# Designing a Minibinder Against Cellobiose-Specific Component IIA

The target is the cellobiose-specific component IIA of a phosphotransferase system from Halobacteroidaceae.

Target sequence: MSQQVNLNKVAFNITLHGGNAKDLAHDALKAAKEGNNERAENLLEEAREEFNKGHEVQSQAMKQDDKEDKVYTNMLLAHAMDHLMAAKSEMVLIEELIELHQKVEG

The starting binder, a helical protein of 93 residues: SEEKRERAREFLEEALKSAEEAIEEEAKDAENPEEVFEIAQKIFAITSEKVDEYFDDLDDDDDDEEDKQIILIIILEEILALANRIVKKLRRQ

Modelled complex:
Amino acid sequence: MSQQVNLNKVAFNITLHGGNAKDLAHDALKAAKEGNNERAENLLEEAREEFNKGHEVQSQAMKQDDKEDKVYTNMLLAHAMDHLMAAKSEMVLIEELIELHQKVEG
Amino acid sequence: SEEKRERAREFLEEALKSAEEAIEEEAKDAENPEEVFEIAQKIFAITSEKVDEYFDDLDDDDDDEEDKQIILIIILEEILALANRIVKKLRRQ
């Protein structure tokens, strides 16, 4: 009971931070398209901070579950971890799009 | 079975409605995004306990566990979508 409640809370927090990171990265791309490269870089840094928070939550959950592999077989948690990694993938692509946009404009 | 699937769908609809109403009510006076997300987390925890109780009262079929986890994923996504809509309104004010 309490261990399952903890995994649900973990999944919520991972998904929350991943979503925030993704949204901040998209805001950074918008700022870069508007020519505000300083704001774009600040928003990317905020996105990285949010991703790191989600990753830390994930890392702590896996550390506590190393004997029974409950983290790996919980679909809700697997969904949350996939969401976080998708957010990371979007951040990497957005960073490349910003760099490309700066080259074209530069 | 189709009757079992229909009952689970009705449970999900009622659980979501209750969770969304609770979030809307508790977040009425929220002044910042952090308060909204804390409320959403609390309501998700309460709602996920209701999901556990619902499936504990059924047969111990392996399909029931998969259905439970799918329902939890749906509830998580809907609660965060609502929380984000509320936060977006706060930031526009």

The site joins a helical stretch of the target around F12, T15 and L16 to a neighbouring patch bearing M75, L76 and H79. The binder faces it with helices 2 and 3. All structures and outcomes here are computed predictions, not measurements. Each variant is built from the best design so far, the incumbent, and compared with it.

## The hydrophobic centre and its surroundings

F37P+A40G+I73E alters both contact helices. Binder F37 rests on target L16, binder A40 on target F12, and binder I73 on target L76 and H79. The mutations are predicted to render the binder far less potent, and no reliable binding pose emerges. Proline and glycine may weaken helix 2 while glutamate puts charge into a nonpolar contact, but these effects cannot be separated.

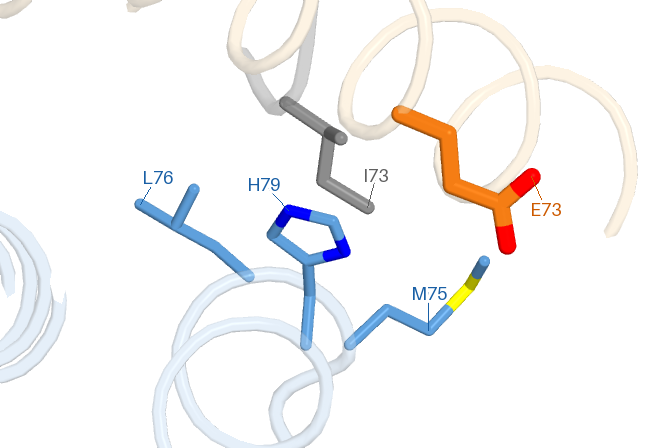
I73E is laid onto the earlier design's pose, with the old side chain gray, the new one orange, and target M75, L76 and H79 blue. Dashes in these pictures mark polar contacts in a single prediction; a bond that most other predictions lack is treated as absent in the text.

I70V+L76I changes helix 3, where binder I70 grazes target M75 and binder L76 lies against target F12, T15 and L76. The modelled complex is tighter than the incumbent's, and both mutations are carried forward. V70 now packs against target M75, and I76 adds target A11. Nearby, binder E77 gains a hydrogen bond to target H83, while binder A40 leaves target F12. Since the side chains remain hydrophobic, a better fit of shape is the likely reason.

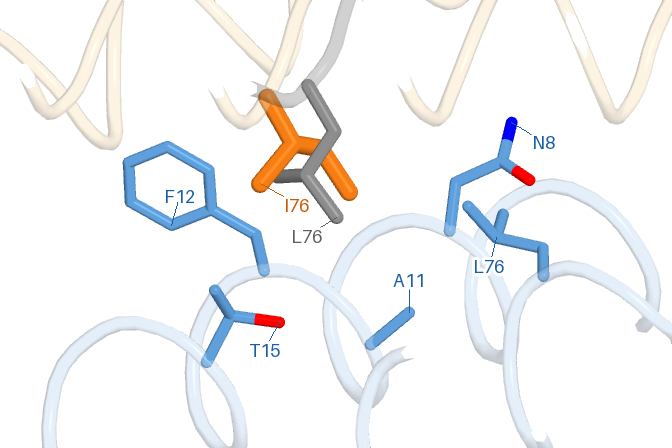
Binder L76I is shown with target A11, F12, T15 and L76.

F37M+F44R replaces aromatic rings on helix 2: F37 touches target L16 and N20, and F44 touches target N8 and F12. Predicted engagement fades sharply, and the binder cannot be placed with confidence. A charged arginine probably suits the ring of target F12 poorly, although F37M may share the blame.

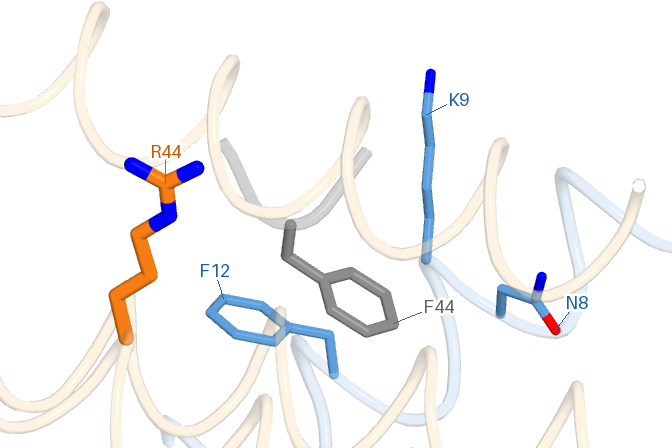
F44R is overlaid on the earlier design's pose beside target N8, K9 and F12.

I76K+L80Q changes binder residues that both cover target F12 and T15, with L80 also reaching target L16. The pair is expected to make the binder far less potent. No dependable complex is modelled, plausibly because burying charged and polar groups here strips them of water without adequate compensation.

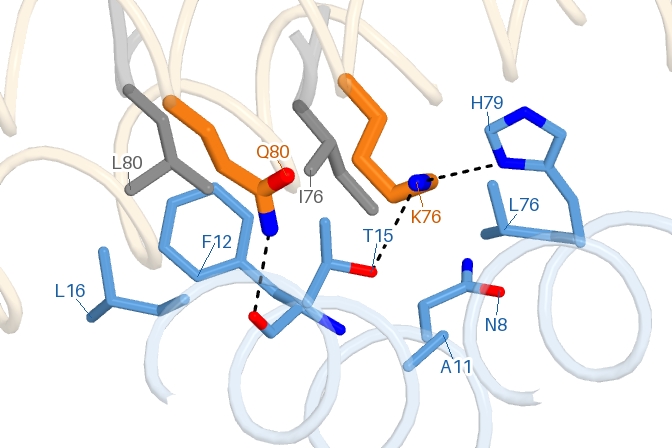
I76K and L80Q appear with target A11, F12, T15, L16 and L76.

F37D+Q41M replaces the ring beside target L16 and N20, along with a glutamine that touches target F12 and hydrogen-bonds to target N13. The complex is predicted to be much weaker than the incumbent's, and its geometry is uncertain. Methionine cannot reproduce that hydrogen bond, and aspartate is short and a poor helix former, so either mutation could contribute.

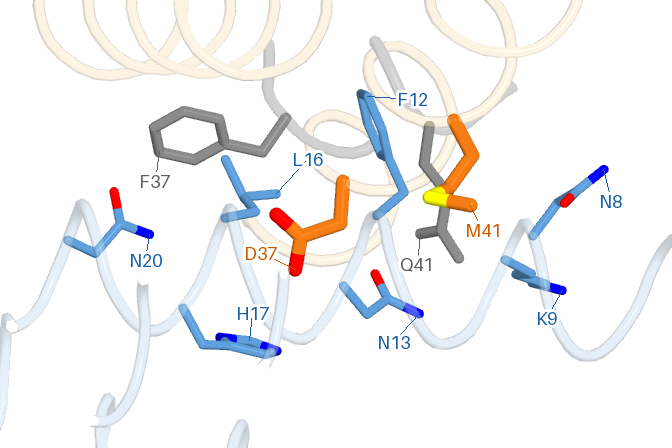
Q41M and F37D are drawn with target F12, N13, L16 and N20.

## The scaffold and the polar rim

K4E+I46P+V87T alters a position in each binder helix, none in steady contact with the target. Computed engagement falls steeply, with no trustworthy pose. Direct contacts do not explain this; a reasonable inference is that proline disrupts helix 2, which carries much of the binding surface.

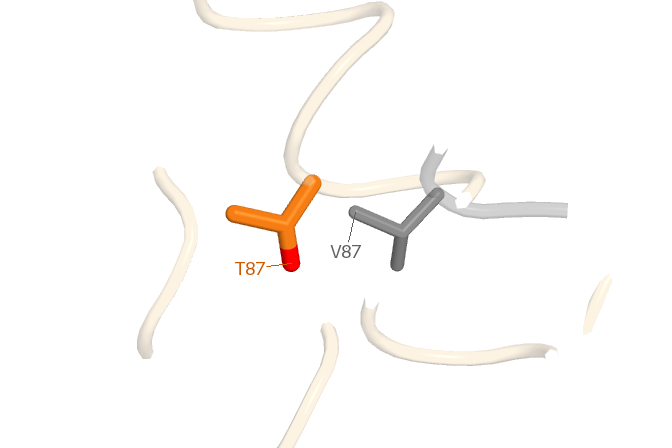
V87T is shown with no target residue close enough to draw.

Q41E+A45L+N84R works along the rim. Binder Q41 meets target F12 and N13, whereas A45 only brushes target K9, and N84 scarcely reaches target N20 and D23. The mutations render the binder more potent by prediction, and this variant becomes the incumbent.

E41 keeps the old contacts and adds a salt bridge to target K9, while L45 lies against target N8 and K9. R84 forms a salt bridge with target D23, touches target G19 and hydrogen-bonds to the backbone of target L16. Complementary charges and fuller packing probably help, though no single mutation can take the credit.

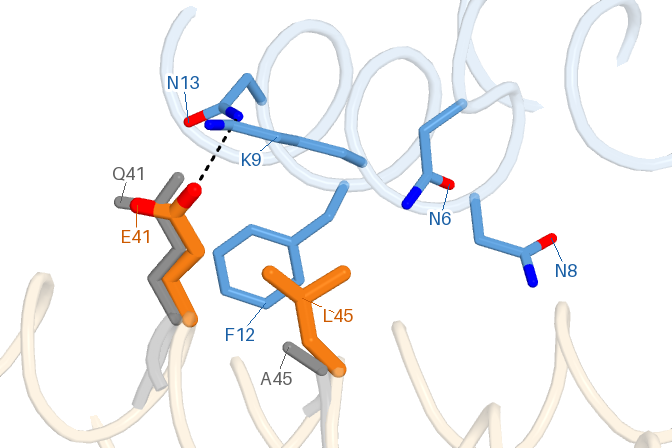
Q41E and A45L are shown with target N8, K9, F12 and N13.

S48A+E77D shortens binder S48, which touches target N8, and binder E77, which hydrogen-bonds to target H79 and H83. The computed complex is tighter than the incumbent's, so both mutations are kept. A48 now hardly reaches target N8, while D77 retains the histidine bonds and also packs against target H79. Binder A40 regains target F12, and binder I73 adds target M75. The shorter side chains may let the helices settle more snugly.

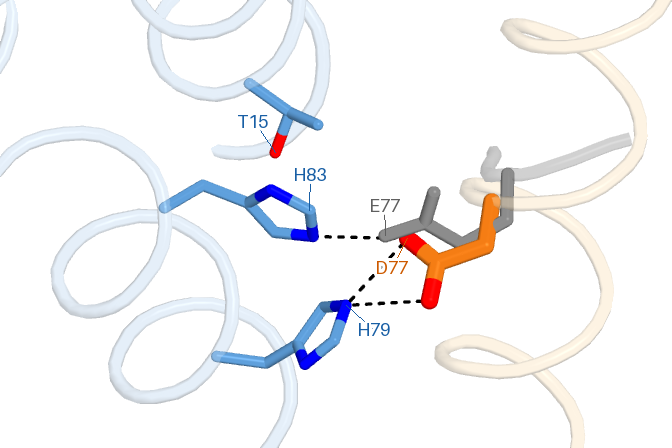
E77D appears beside target T15, H79 and H83.

R9K+E14K changes residues of binder helix 1 that make no lasting target contact. Predicted engagement remains about steady, and the incumbent stays. Neither lysine engages the target, which probably explains why even a charge reversal matters little.

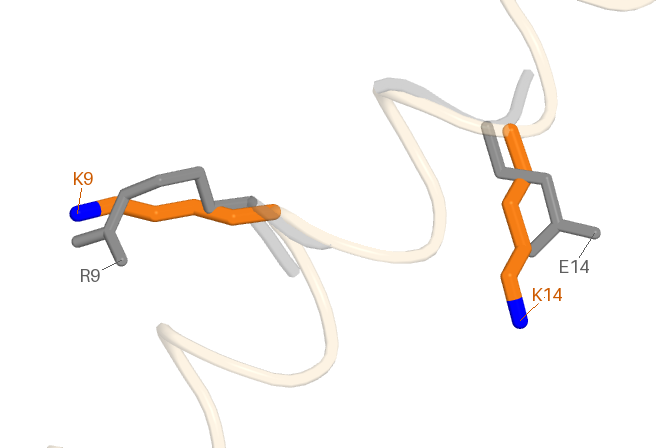
R9K and E14K are shown with no target residue within drawing distance.

## Along the target's F12 and L16 helix

F37E+T47I replaces binder F37, which rests on target L16, and binder T47, which has no steady partner. The binder is predicted to be neither more nor less potent, and the pair is not adopted. E37 still touches target L16 and hydrogen-bonds to target N20, while binder R84 loses its bond to the backbone of target L16. An aromatic ring thus seems dispensable at position 37.

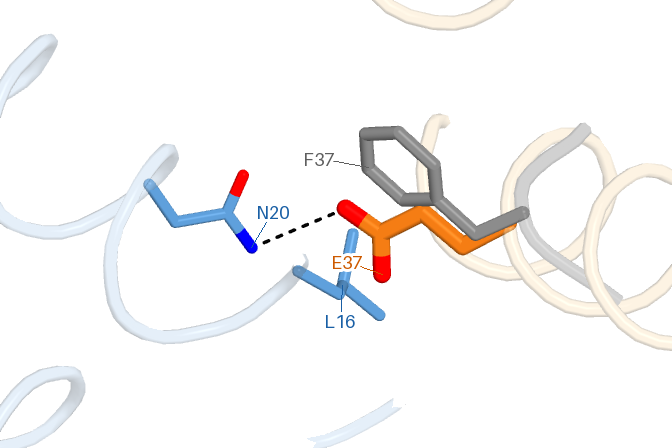
F37E is drawn with target L16 and N20.

V70M+L80H changes binder V70, by now only grazing target M75, and binder L80, which covers target F12, T15 and L16. The modelled complex is about as tight as that of the incumbent, which is retained. M70 packs against target M75. H80 preserves the leucine's contacts and hydrogen-bonds to the backbone of target F12, perhaps offsetting the cost of burying a polar ring.

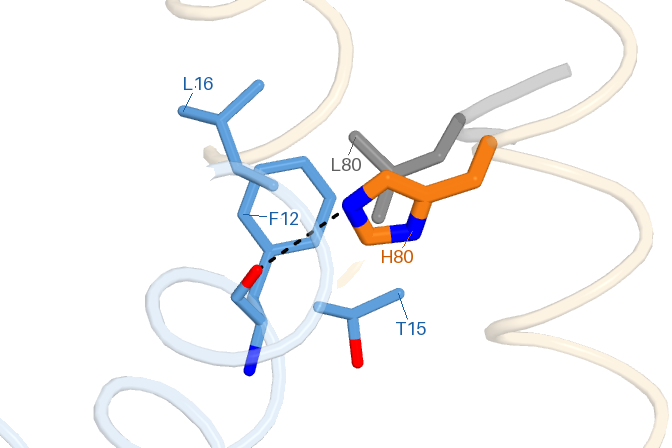
L80H is shown with target F12, T15 and L16.

F44L+E65R exchanges the ring lying against target N8 and F12, together with a glutamate that skims target Q4. The variant's predicted engagement fades. L44 keeps target F12, but both it and binder L45 lose target N8, and R65 finds no steady partner. Leucine probably fills this space less well than phenylalanine, although E65R may also contribute.

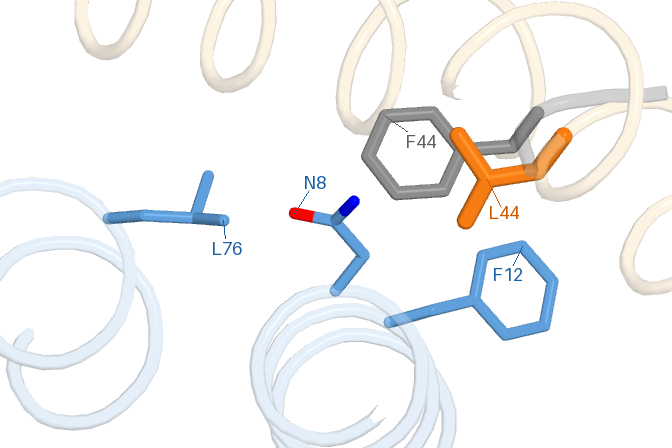
F44L appears with target N8, F12 and L76.

L45F+L80K replaces binder L45, beside target N8 and K9, and binder L80, over target F12, T15 and L16. The mutations are predicted to leave the binder far less potent, with no convincing pose. Unlike histidine, lysine is almost always charged, which may make it much harder to bury at position 80. The added bulk at position 45 could compound the problem.

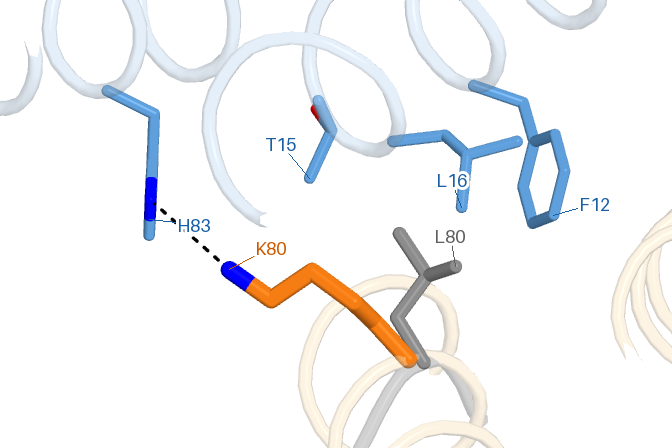
L80K is drawn with target F12, T15, L16 and H83.

## Between target F12 and H79

E41K+I76E alters the binder's salt-bridge partner for target K9 and the isoleucine seated among target A11, F12 and L76. The predicted complex is looser than the incumbent's. K41 hydrogen-bonds to target N13 but forfeits the salt bridge. E76 hydrogen-bonds to target T15 and the backbone of target F12, while binder D77 loses target H83. The new bonds probably cannot repay the cost of burying a carboxylate and placing like charges together.

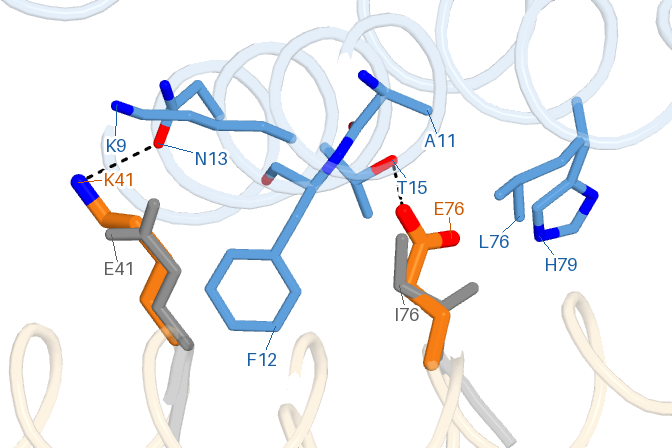
I76E and E41K are shown with target K9, F12, N13, T15 and L76.

F37Y+I76L+R84N adds a hydroxyl to the ring beside target L16 and restores the starting residues at binder positions 76 and 84. I76 sits against target A11, F12 and L76, and R84 pairs with target D23. Modelled engagement holds roughly steady, so the incumbent remains.

Y37 keeps target L16, and the leucine keeps the isoleucine's partners while adding target T15. N84 gives up the salt bridge and merely brushes target N20. Neither I76 nor R84 therefore appears essential, though gains and losses may cancel here.

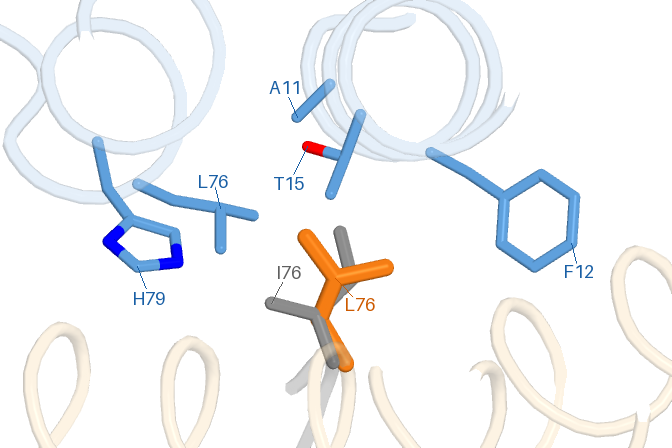
Binder I76L appears with target A11, F12, T15 and L76.

A48F+I76V enlarges a binder residue that hardly reaches target N8 and shrinks the one touching target A11, F12 and L76. The pair is expected to render the binder less potent. F48 packs against target N8, but V76 loses target A11, and binder A40 and L45 lose target F12 and N8, respectively. Valine may underfill the centre, or the new ring may push helix 2 away.

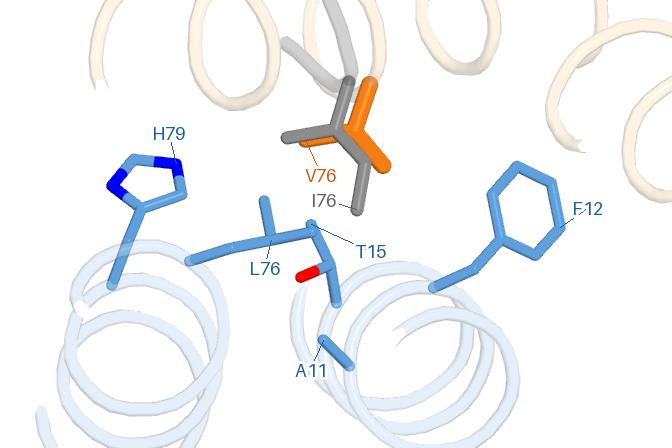
I76V is drawn with target A11, F12, T15 and L76.

E41A+L45F+I73F spans the site. Binder E41 pairs with target K9, L45 touches target N8 and K9, and I73 covers target M75, L76 and H79. The computed complex is less tight than the incumbent's. A41 keeps only target F12, F45 retains the leucine's partners, and F73 meets only target H79. The missing salt bridge and a poorer fit at position 73 are both plausible causes.

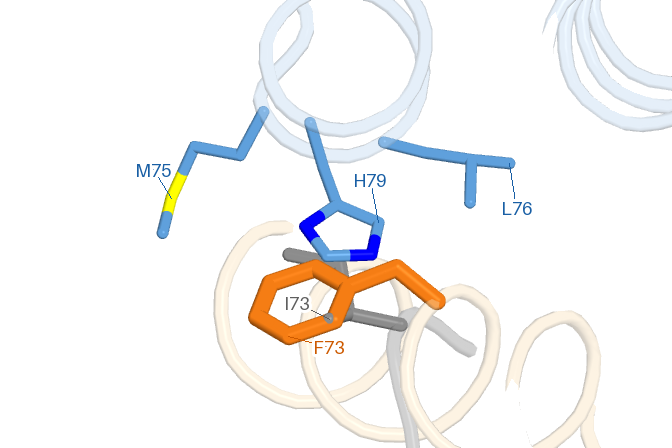
I73F is shown beside target M75, L76 and H79.

F37V+D77Q replaces the ring on target L16 and the aspartate bonded to target H79 and H83. Engagement is predicted to fade. V37 still touches target L16, but Q77 bonds only to target H79, and binder I76 loses target L76. A carboxylate may suit these histidines better than an amide, although valine's low helix propensity could also matter.

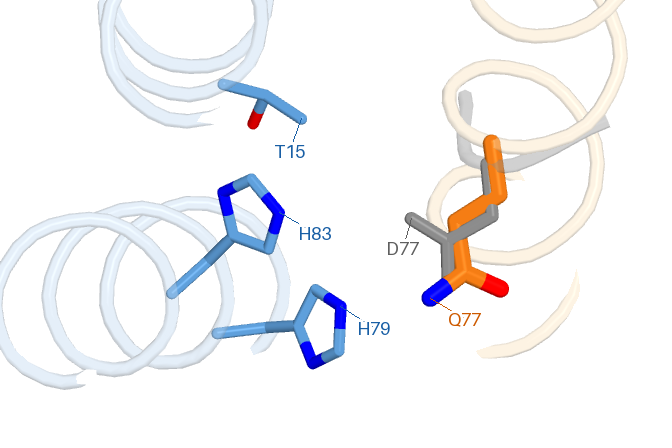
D77Q appears with target T15, H79 and H83.

## The interface as a whole

The best design carries Q41E+A45L+S48A+I70V+L76I+E77D+N84R. It is predicted to bind far better than the starting design, and its interface is modelled with confidence.

Final sequence: SEEKRERAREFLEEALKSAEEAIEEEAKDAENPEEVFEIAEKIFLITAEKVDEYFDDLDDDDDDEEDKQVILIIIIDEILALARRIVKKLRRQ

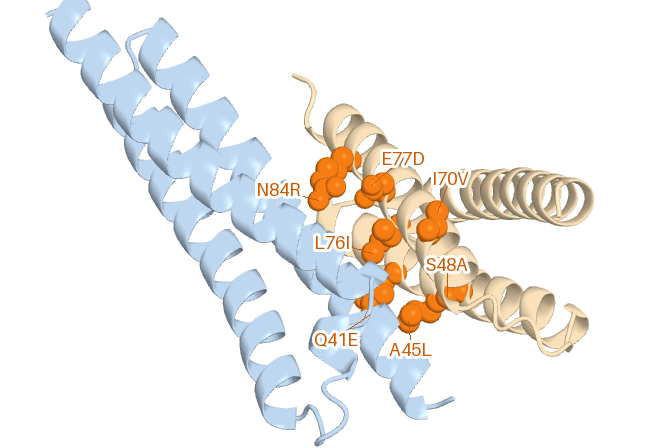
The final complex is shown with the target pale blue, the binder pale orange, and side chains that differ from the start as orange spheres.

The predictions favor a largely hydrophobic centre around target F12 and L76. The binder supplies it with phenylalanine at 44, leucine at 72, isoleucine at 73, isoleucine or leucine at 76, and leucine at 80, where histidine also appears tolerable. Binder E66 and Q69 extend the surface over target M75.

At the rim, the favored design sets E41 and L45 against target K9, a small A48 near target N8, and D77 against target H79 and H83. Binder R84 complements target D23 but seems replaceable, and position 37 can meet target L16 with phenylalanine, tyrosine or glutamate.

The predictions disfavor charge at binder positions 44, 73, 76 and 80, smaller side chains at 44 and 76, loss of the acids at 41 and 77, and proline within helix 2. Because every variant combines mutations, these preferences are inferences from the overall pattern.